# Side-chain replacements in a minibinder against a TlpA family reductase

The target was a TlpA family protein disulfide reductase from Aquimarina, possibly a single domain of it: MKIKFLPYVLFLVTFLSNAQTNNTALKVGDEFPYFELETIDGHTVTSDDIRGKLVFFNLWFIHCKPCIDELPELNTLKDHYEDDVIFISATFENESDVKQFLLHTKFNFEYIATDAGPFLKNQIGNISYPKNFIIDYDGTIKAIKGGLPVKTVTTLDNKIVKKKSDYTYFARYLDDLINY

The starting design was a 73-residue minibinder: MEIVYITLDDPNASMAELYKMAKKKLDPEKPHAIVILRDKKGNVVRTLEVEYDKKKGLWYVVKSKAKGDPDDN

Structure prediction before any mutation:
Amino acid sequence: MKIKFLPYVLFLVTFLSNAQTNNTALKVGDEFPYFELETIDGHTVTSDDIRGKLVFFNLWFIHCKPCIDELPELNTLKDHYEDDVIFISATFENESDVKQFLLHTKFNFEYIATDAGPFLKNQIGNISYPKNFIIDYDGTIKAIKGGLPVKTVTTLDNKIVKKKSDYTYFARYLDDLINY
Amino acid sequence: MEIVYITLDDPNASMAELYKMAKKKLDPEKPHAIVILRDKKGNVVRTLEVEYDKKKGLWYVVKSKAKGDPDDN
């Protein structure tokens, strides 16, 4: 009596190395990318440090005019929400250039990260500036907003004027998350 | 408005690199420009609108549009 076992080992070659993960733009509902960033005060801020908190995350650079133009309204937003929301900014500009810029420009965010080129290139991707992310307690992106919009309004005498939005453009998203 | 074309070797060049490249081609006597950045195949990767600030002697990016930019909602 002959018993033959023919063990056919089927080698499934998985082509996981050719997965079609392109650099997909971040969207509402995505987890905000992991970060480990150095700030101008000599600290490091990470994704783990902000876990369980609301975050307003701003992306900017020194020669970005709409970035700089919105700073007064971002400072006002931070002043109103600093007890409930962590305010972080990140730029590819180096620490020295950012420190020099801040001698003449108010930016009151709790964390101002510098030298963030690798994070911006590899984790955020190709974006327009400024870009603002509102991040929920669980790390989920709840809003992605460019700079403060300029509205065209018609005055009572039929003149067309441009009016820049204020900090309340962002505040409504924070209020929704704070249980208001 | 002046229009400037730049062909990129790296289509994923950072904004820092793009700003530096744009400055080399910009003329302060033409203080408003559109910079069109293209890959080697001619596809537009990014468009920058730039203005020269005479008081500061610096170029500013006043608008940027990037291919694949996240949605504003």

The site on the target comprised loop residues Phe61 to Cys64, Phe92 and Asn126 to Tyr129, flanked by Lys65, Lys121, Lys131, Ile144 and Lys145. The binder met it with its first helix, its third and fourth strands, and loops near both termini. All structures and effects of sequence changes described here were computed rather than measured.

## 1. Leucine 58 to glutamate

Changing leucine 58 to glutamate, in the binder's fourth strand, raised predicted affinity over the starting design. Leucine had only rested against target His63, whereas glutamate also hydrogen-bonded to it. A polar side chain may better suit this polar ring. The variant became the current lead.

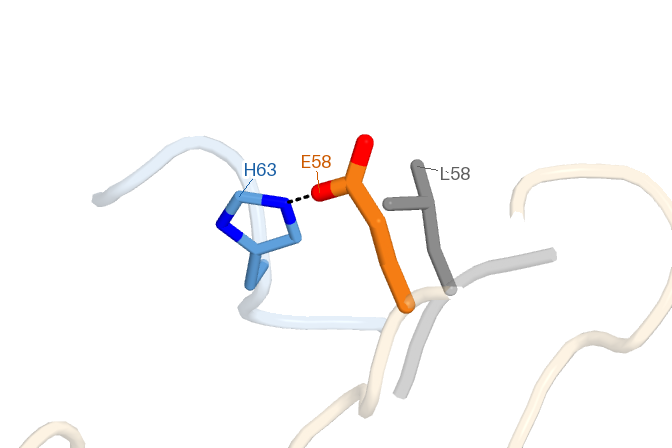
Leucine 58 to glutamate beside target His63, with the old side chain gray, the new one orange and the target blue. The close-ups each come from a single predicted structure, whose polar contacts are dashed; the discussion ignores those that don't recur across predictions.

## 2. Leucine 37 to phenylalanine, lysine 56 to glutamate

These replacements, in the second strand and a loop, together scored far below the current lead and were discarded. Neither original residue had touched the target consistently, and the variant could not be placed reliably. Contacts do not explain the loss, although added bulk or reversed charge might have disturbed the binder's fold.

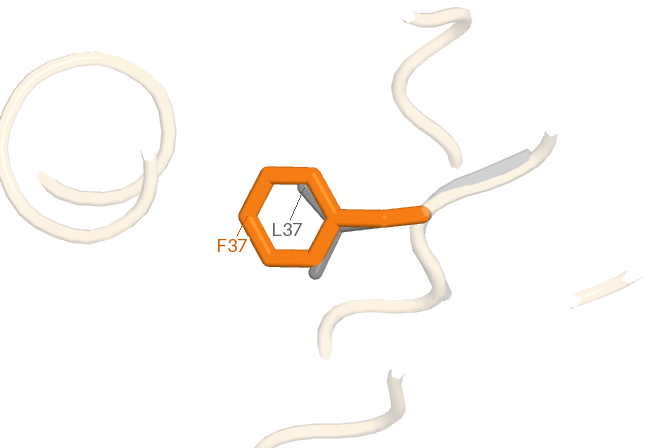
Leucine 37 to phenylalanine, overlaid on the earlier pose, with no target residue near enough to draw.

## 3. Glutamate 58 to tyrosine, tyrosine 60 to methionine

This fourth-strand pair left predicted affinity about level and was not kept. Tyr58 lay against target His63 without glutamate's hydrogen bond, while flexible Met60 extended its position's contact from His63 to target Cys64 and Lys65. The effects were either small or offsetting.

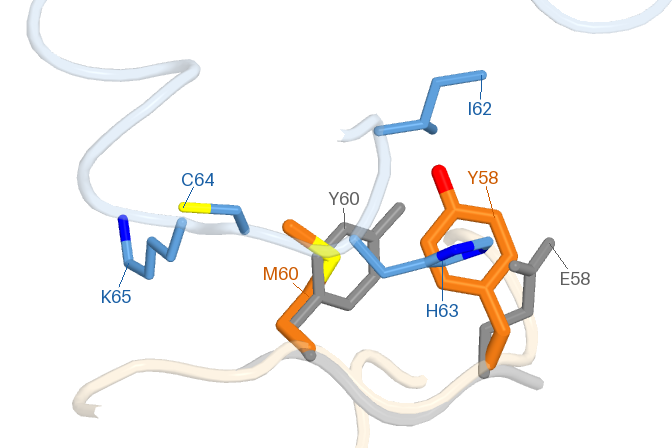
Glutamate 58 to tyrosine and tyrosine 60 to methionine, with target Ile62 to Lys65.

## 4. Arginine 46 to glutamine, asparagine 73 to aspartate

Replacing these third-strand and C-terminal residues brought a predicted gain, and the variant became the current lead. Gln46 preserved arginine's hydrogen bonds to target Asn126 and the Ile127 backbone. Asp73 made no lasting contact where asparagine had grazed target Val28, Ile144 and Lys145.

Elsewhere, binder Tyr19 gained a hydrogen bond to target His63, and the Val45 backbone one to target Asn126. Binder Ser64 bonded to the target's Tyr129 backbone, while the Ser64 and Ala66 backbones released target Ser128. Both replacements made the binder more negative, which may suit this lysine-rich site, but neither was tested alone.

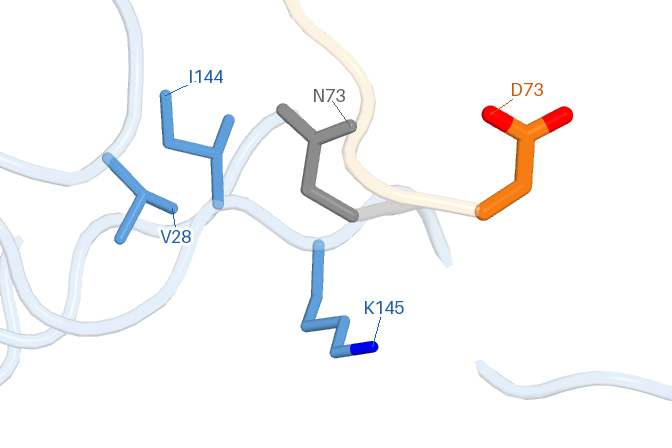
Asparagine 73 to aspartate, with target Val28, Ile144 and Lys145.

## 5. Asparagine 12 to arginine, valine 61 to alanine

Predicted affinity fell with this loop and fourth-strand pair, which was dropped. Ala61 retained valine's contact with target Phe61 and its backbone bonds to target His63 and Lys65, but offered less nonpolar surface. Arg12, like asparagine, only brushed target Lys121, yet brought a like charge near it. Binder Ser14 and Glu17 lost that lysine, and Tyr19 lost its hydrogen bond. Either replacement could have been responsible.

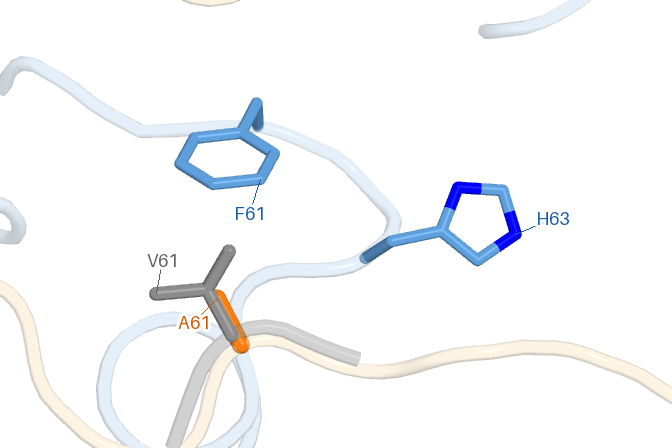
Valine 61 to alanine, with target Phe61 and His63.

## 6. Methionine 15 to leucine, alanine 16 to tyrosine

These first-helix replacements caused a large predicted loss and were set aside. Met15 had spanned target Phe61, Phe92 and Tyr129; the shorter, branched leucine missed Phe92. Tyr16 touched Phe92, as alanine had. Binder Tyr19 and Gln46 lost hydrogen bonds to target His63 and Ile127, respectively, suggesting that a poorer fit against the aromatic patch shifted the wider interface.

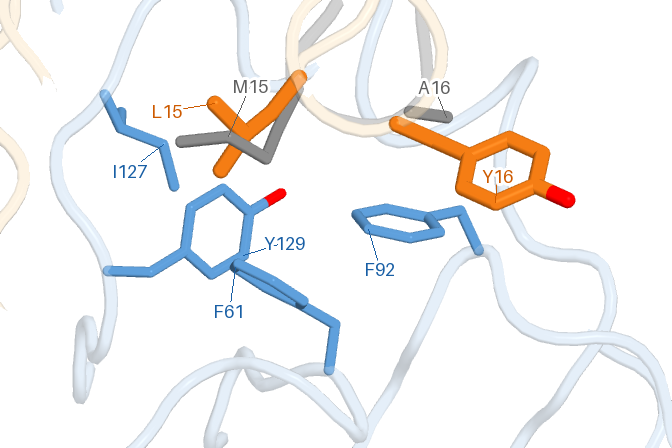
Methionine 15 to leucine and alanine 16 to tyrosine, with target Phe61, Phe92, Ile127 and Tyr129.

## 7. Aspartate 72 to glycine

Glycine at this C-terminal loop position scored about the same as the current lead, which was retained. Aspartate had leaned on target Lys145 and bonded to it through its own backbone; glycine instead made a backbone bond with target Ile144. The side chain appeared dispensable.

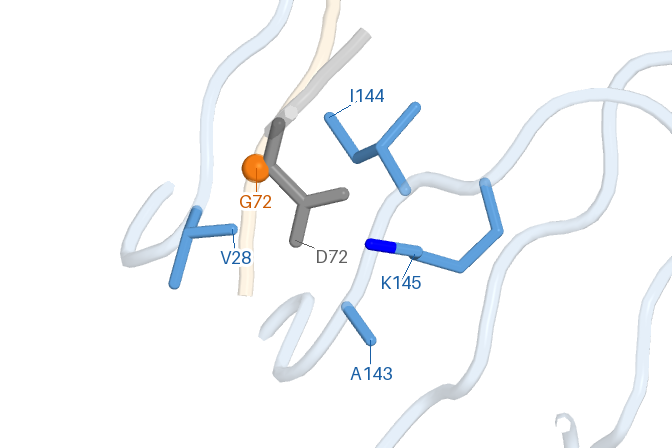
Aspartate 72 to glycine, with target Val28 and Ala143 to Lys145.

## 8. Aspartate 10 to glutamate

Lengthening this loop residue gave no clear predicted change and was not adopted. Both acids formed a salt bridge with target Lys121, whose flexibility probably accommodated either length. At the other terminus, binder Asp73 gained a hydrogen bond to target Tyr169, and Asp72 no longer rested on target Lys145.

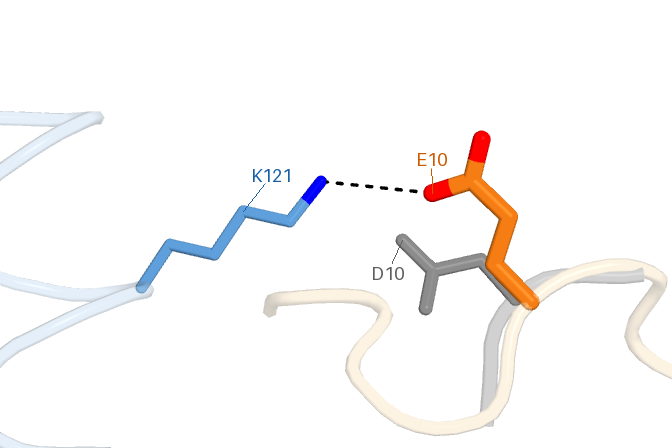
Aspartate 10 to glutamate, with target Lys121.

## 9. Glutamine 46 to arginine, tyrosine 60 to methionine

Restoring arginine in the third strand, with methionine in the fourth, scored below the current lead and was rejected. Arg46 made the same hydrogen bonds as glutamine, and Met60 added contact with target Lys65. However, binder Tyr19 lost its bond to target His63, and the Ser64 and Ala66 backbones returned to target Ser128, partly reversing the rearrangement of trial 4. Because Met60 had been tolerated in trial 3, arginine was the likelier cause.

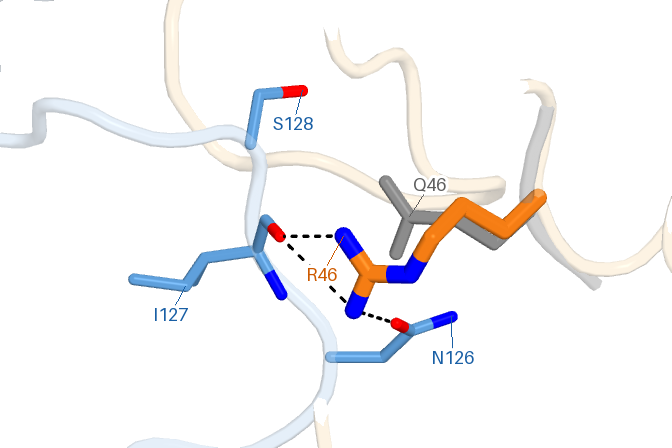
Glutamine 46 to arginine, with target Asn126, Ile127 and Ser128.

## 10. Alanine 16 to leucine

Predicted affinity was essentially unchanged by leucine at this helix position, so alanine stayed. Both residues contacted target Phe92. Moderate bulk was therefore tolerated, although this did not establish whether Tyr16 or Leu15 had caused the loss in trial 6.

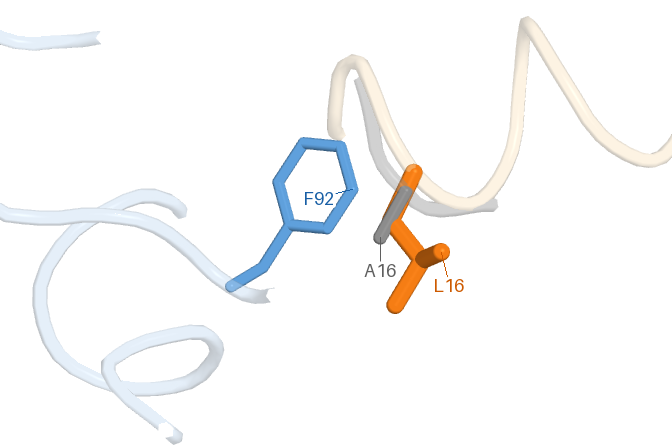
Alanine 16 to leucine, with target Phe92.

## 11. Glycine 68 to tyrosine, aspartate 71 to glutamate

This C-terminal loop pair scored level with the current lead and was not carried forward. Tyr68 lay against target Asn23, where glycine had skimmed Ala25. Aspartate had hardly reached target Ile144, whereas Glu71 formed a salt bridge with target Lys131 and bonded to the Gly146 backbone. Binder Glu58 lost its hydrogen bond. Added contacts from a probably mobile tail brought no net benefit.

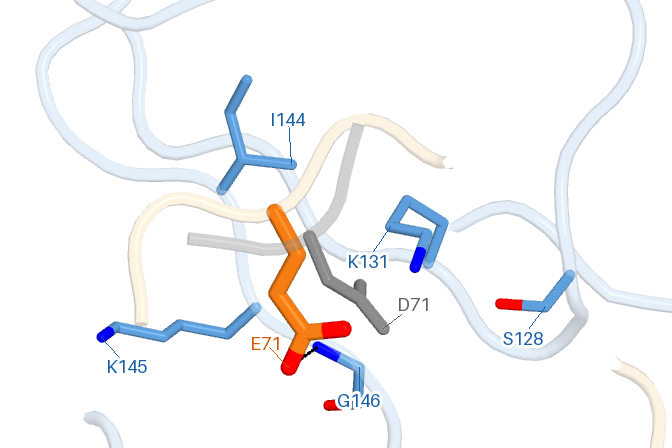
Aspartate 71 to glutamate, with target Ser128, Lys131 and Ile144 to Gly146.

## 12. Alanine 66 to glutamine

Glutamine at this fourth-strand position produced a predicted loss and was discarded. It kept alanine's contacts with target Asn126 and Ile127 and added a hydrogen bond to the Asn126 backbone. Binder Val45 and Gln46, however, both lost their bonds to Asn126, suggesting that the larger side chain displaced its neighbors.

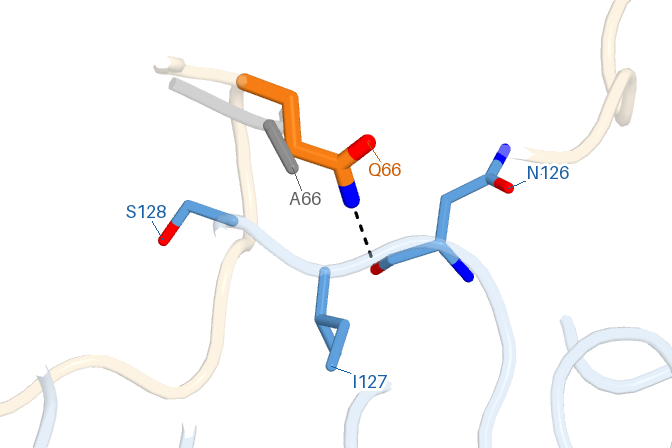
Alanine 66 to glutamine, with target Asn126, Ile127 and Ser128.

## 13. Glutamate 17 to alanine

Shortening this helix residue made little difference to predicted affinity, and the current lead stood. The salt bridge to target Lys121 disappeared, but binder Asp10 still paired with that lysine, perhaps making a second acid redundant.

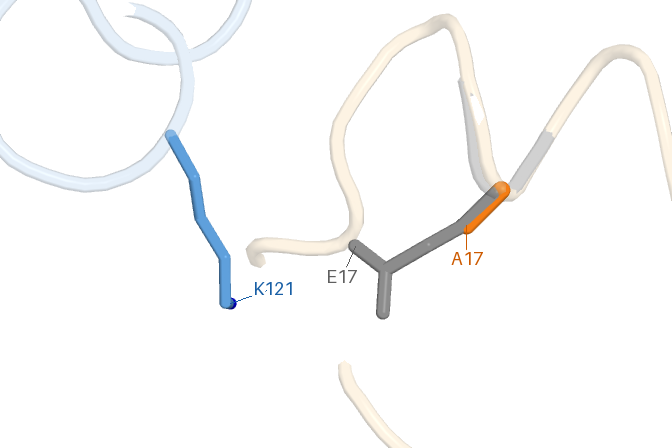
Glutamate 17 to alanine, with target Lys121.

## 14. Tyrosine 60 to methionine, glycine 68 to asparagine

This strand and loop combination gave neither a predicted gain nor a loss and was not kept. Met60 again touched target Lys65 as well as His63, while Asn68 added only a glancing contact with target Asn126. Binder Tyr19 lost its hydrogen bond here too, so that bond alone was unlikely to explain earlier losses. The result further implicated Arg46 in trial 9.

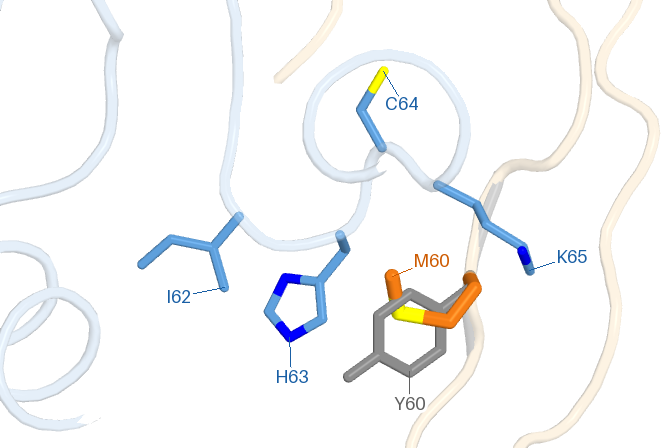
Tyrosine 60 to methionine, with target Ile62 to Lys65.

## 15. Glutamate 58 to glutamine

The neutral amide at this fourth-strand position scored on a par with the current lead, which kept glutamate. Gln58 rested on target His63 without hydrogen-bonding to it. Neither the charge nor that bond thus seemed essential; glutamate, glutamine and tyrosine all carry a polar group that leucine lacks.

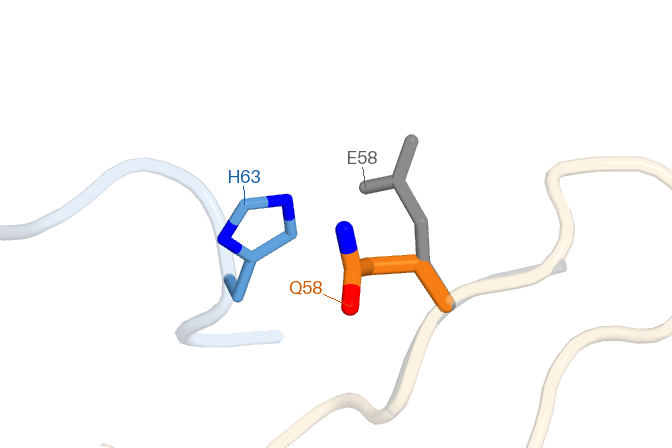
Glutamate 58 to glutamine, with target His63.

## 16. Serine 64 to histidine, aspartate 71 to leucine

Predicted affinity was lower with this fourth-strand and loop pair, and it was dropped. His64 kept serine's contact with target Ser128 and its bond to the Tyr129 backbone, and also pressed against Tyr129. Leu71, like aspartate, only grazed target Ile144. Binder Val45 and Gln46 lost hydrogen bonds to target Asn126 and Ile127, respectively. Crowding by histidine was plausible, but removing an acid may also have contributed.

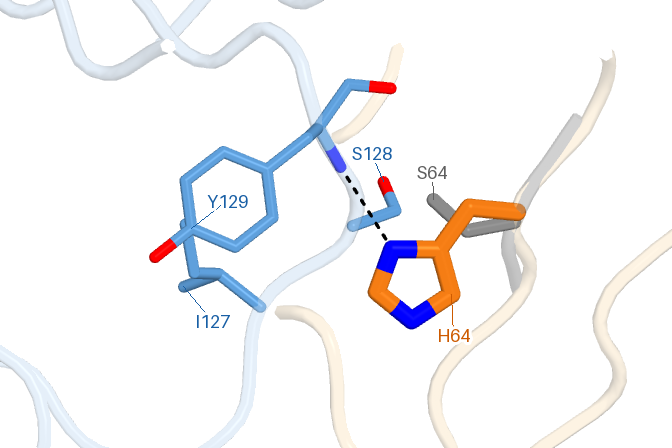
Serine 64 to histidine, with target Ile127, Ser128 and Tyr129.

## Final design and target preferences

The best design came from trial 4 and combined leucine 58 to glutamate, arginine 46 to glutamine and asparagine 73 to aspartate. It scored far above the starting design, with a confidently modelled interface.

Final sequence: MEIVYITLDDPNASMAELYKMAKKKLDPEKPHAIVILRDKKGNVVQTLEVEYDKKKGEWYVVKSKAKGDPDDD

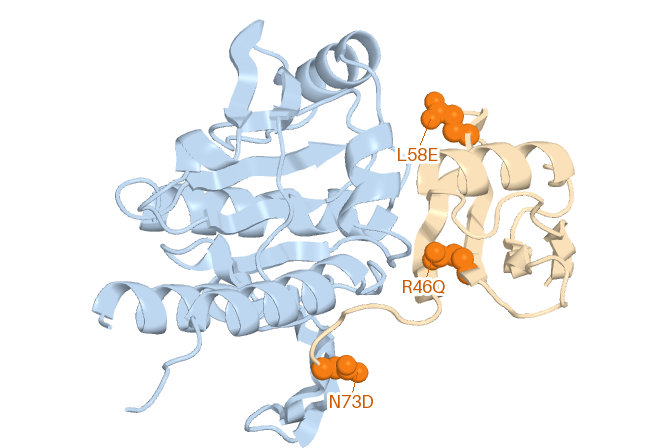
The final complex, with the target pale blue, the binder pale orange and the replaced side chains as orange spheres.

The predictions favored keeping binder Met15 across target Phe61, Phe92 and Tyr129, with alanine or leucine at position 16. Binder Val61 anchored the fourth strand through contact with target Phe61 and backbone bonds to His63 and Lys65. Around target His63, the preferred arrangement was Tyr19, a polar residue at 58, and tyrosine or methionine at 60. Along target Asn126 to Tyr129, the predictions favored alanine at binder position 66 and, less certainly, serine at 64 and neutral glutamine at 46. Acids at binder positions 10 and 69 paired with target Lys121 and Lys131, although Asp69 was never varied.

The predictions argued against bulk beside the target's Asn126 loop and, from paired replacements only, against added arginines, Leu15 with Tyr16, and Phe37 with Glu56. Extra contacts from the binder's tail offered no clear predicted gain.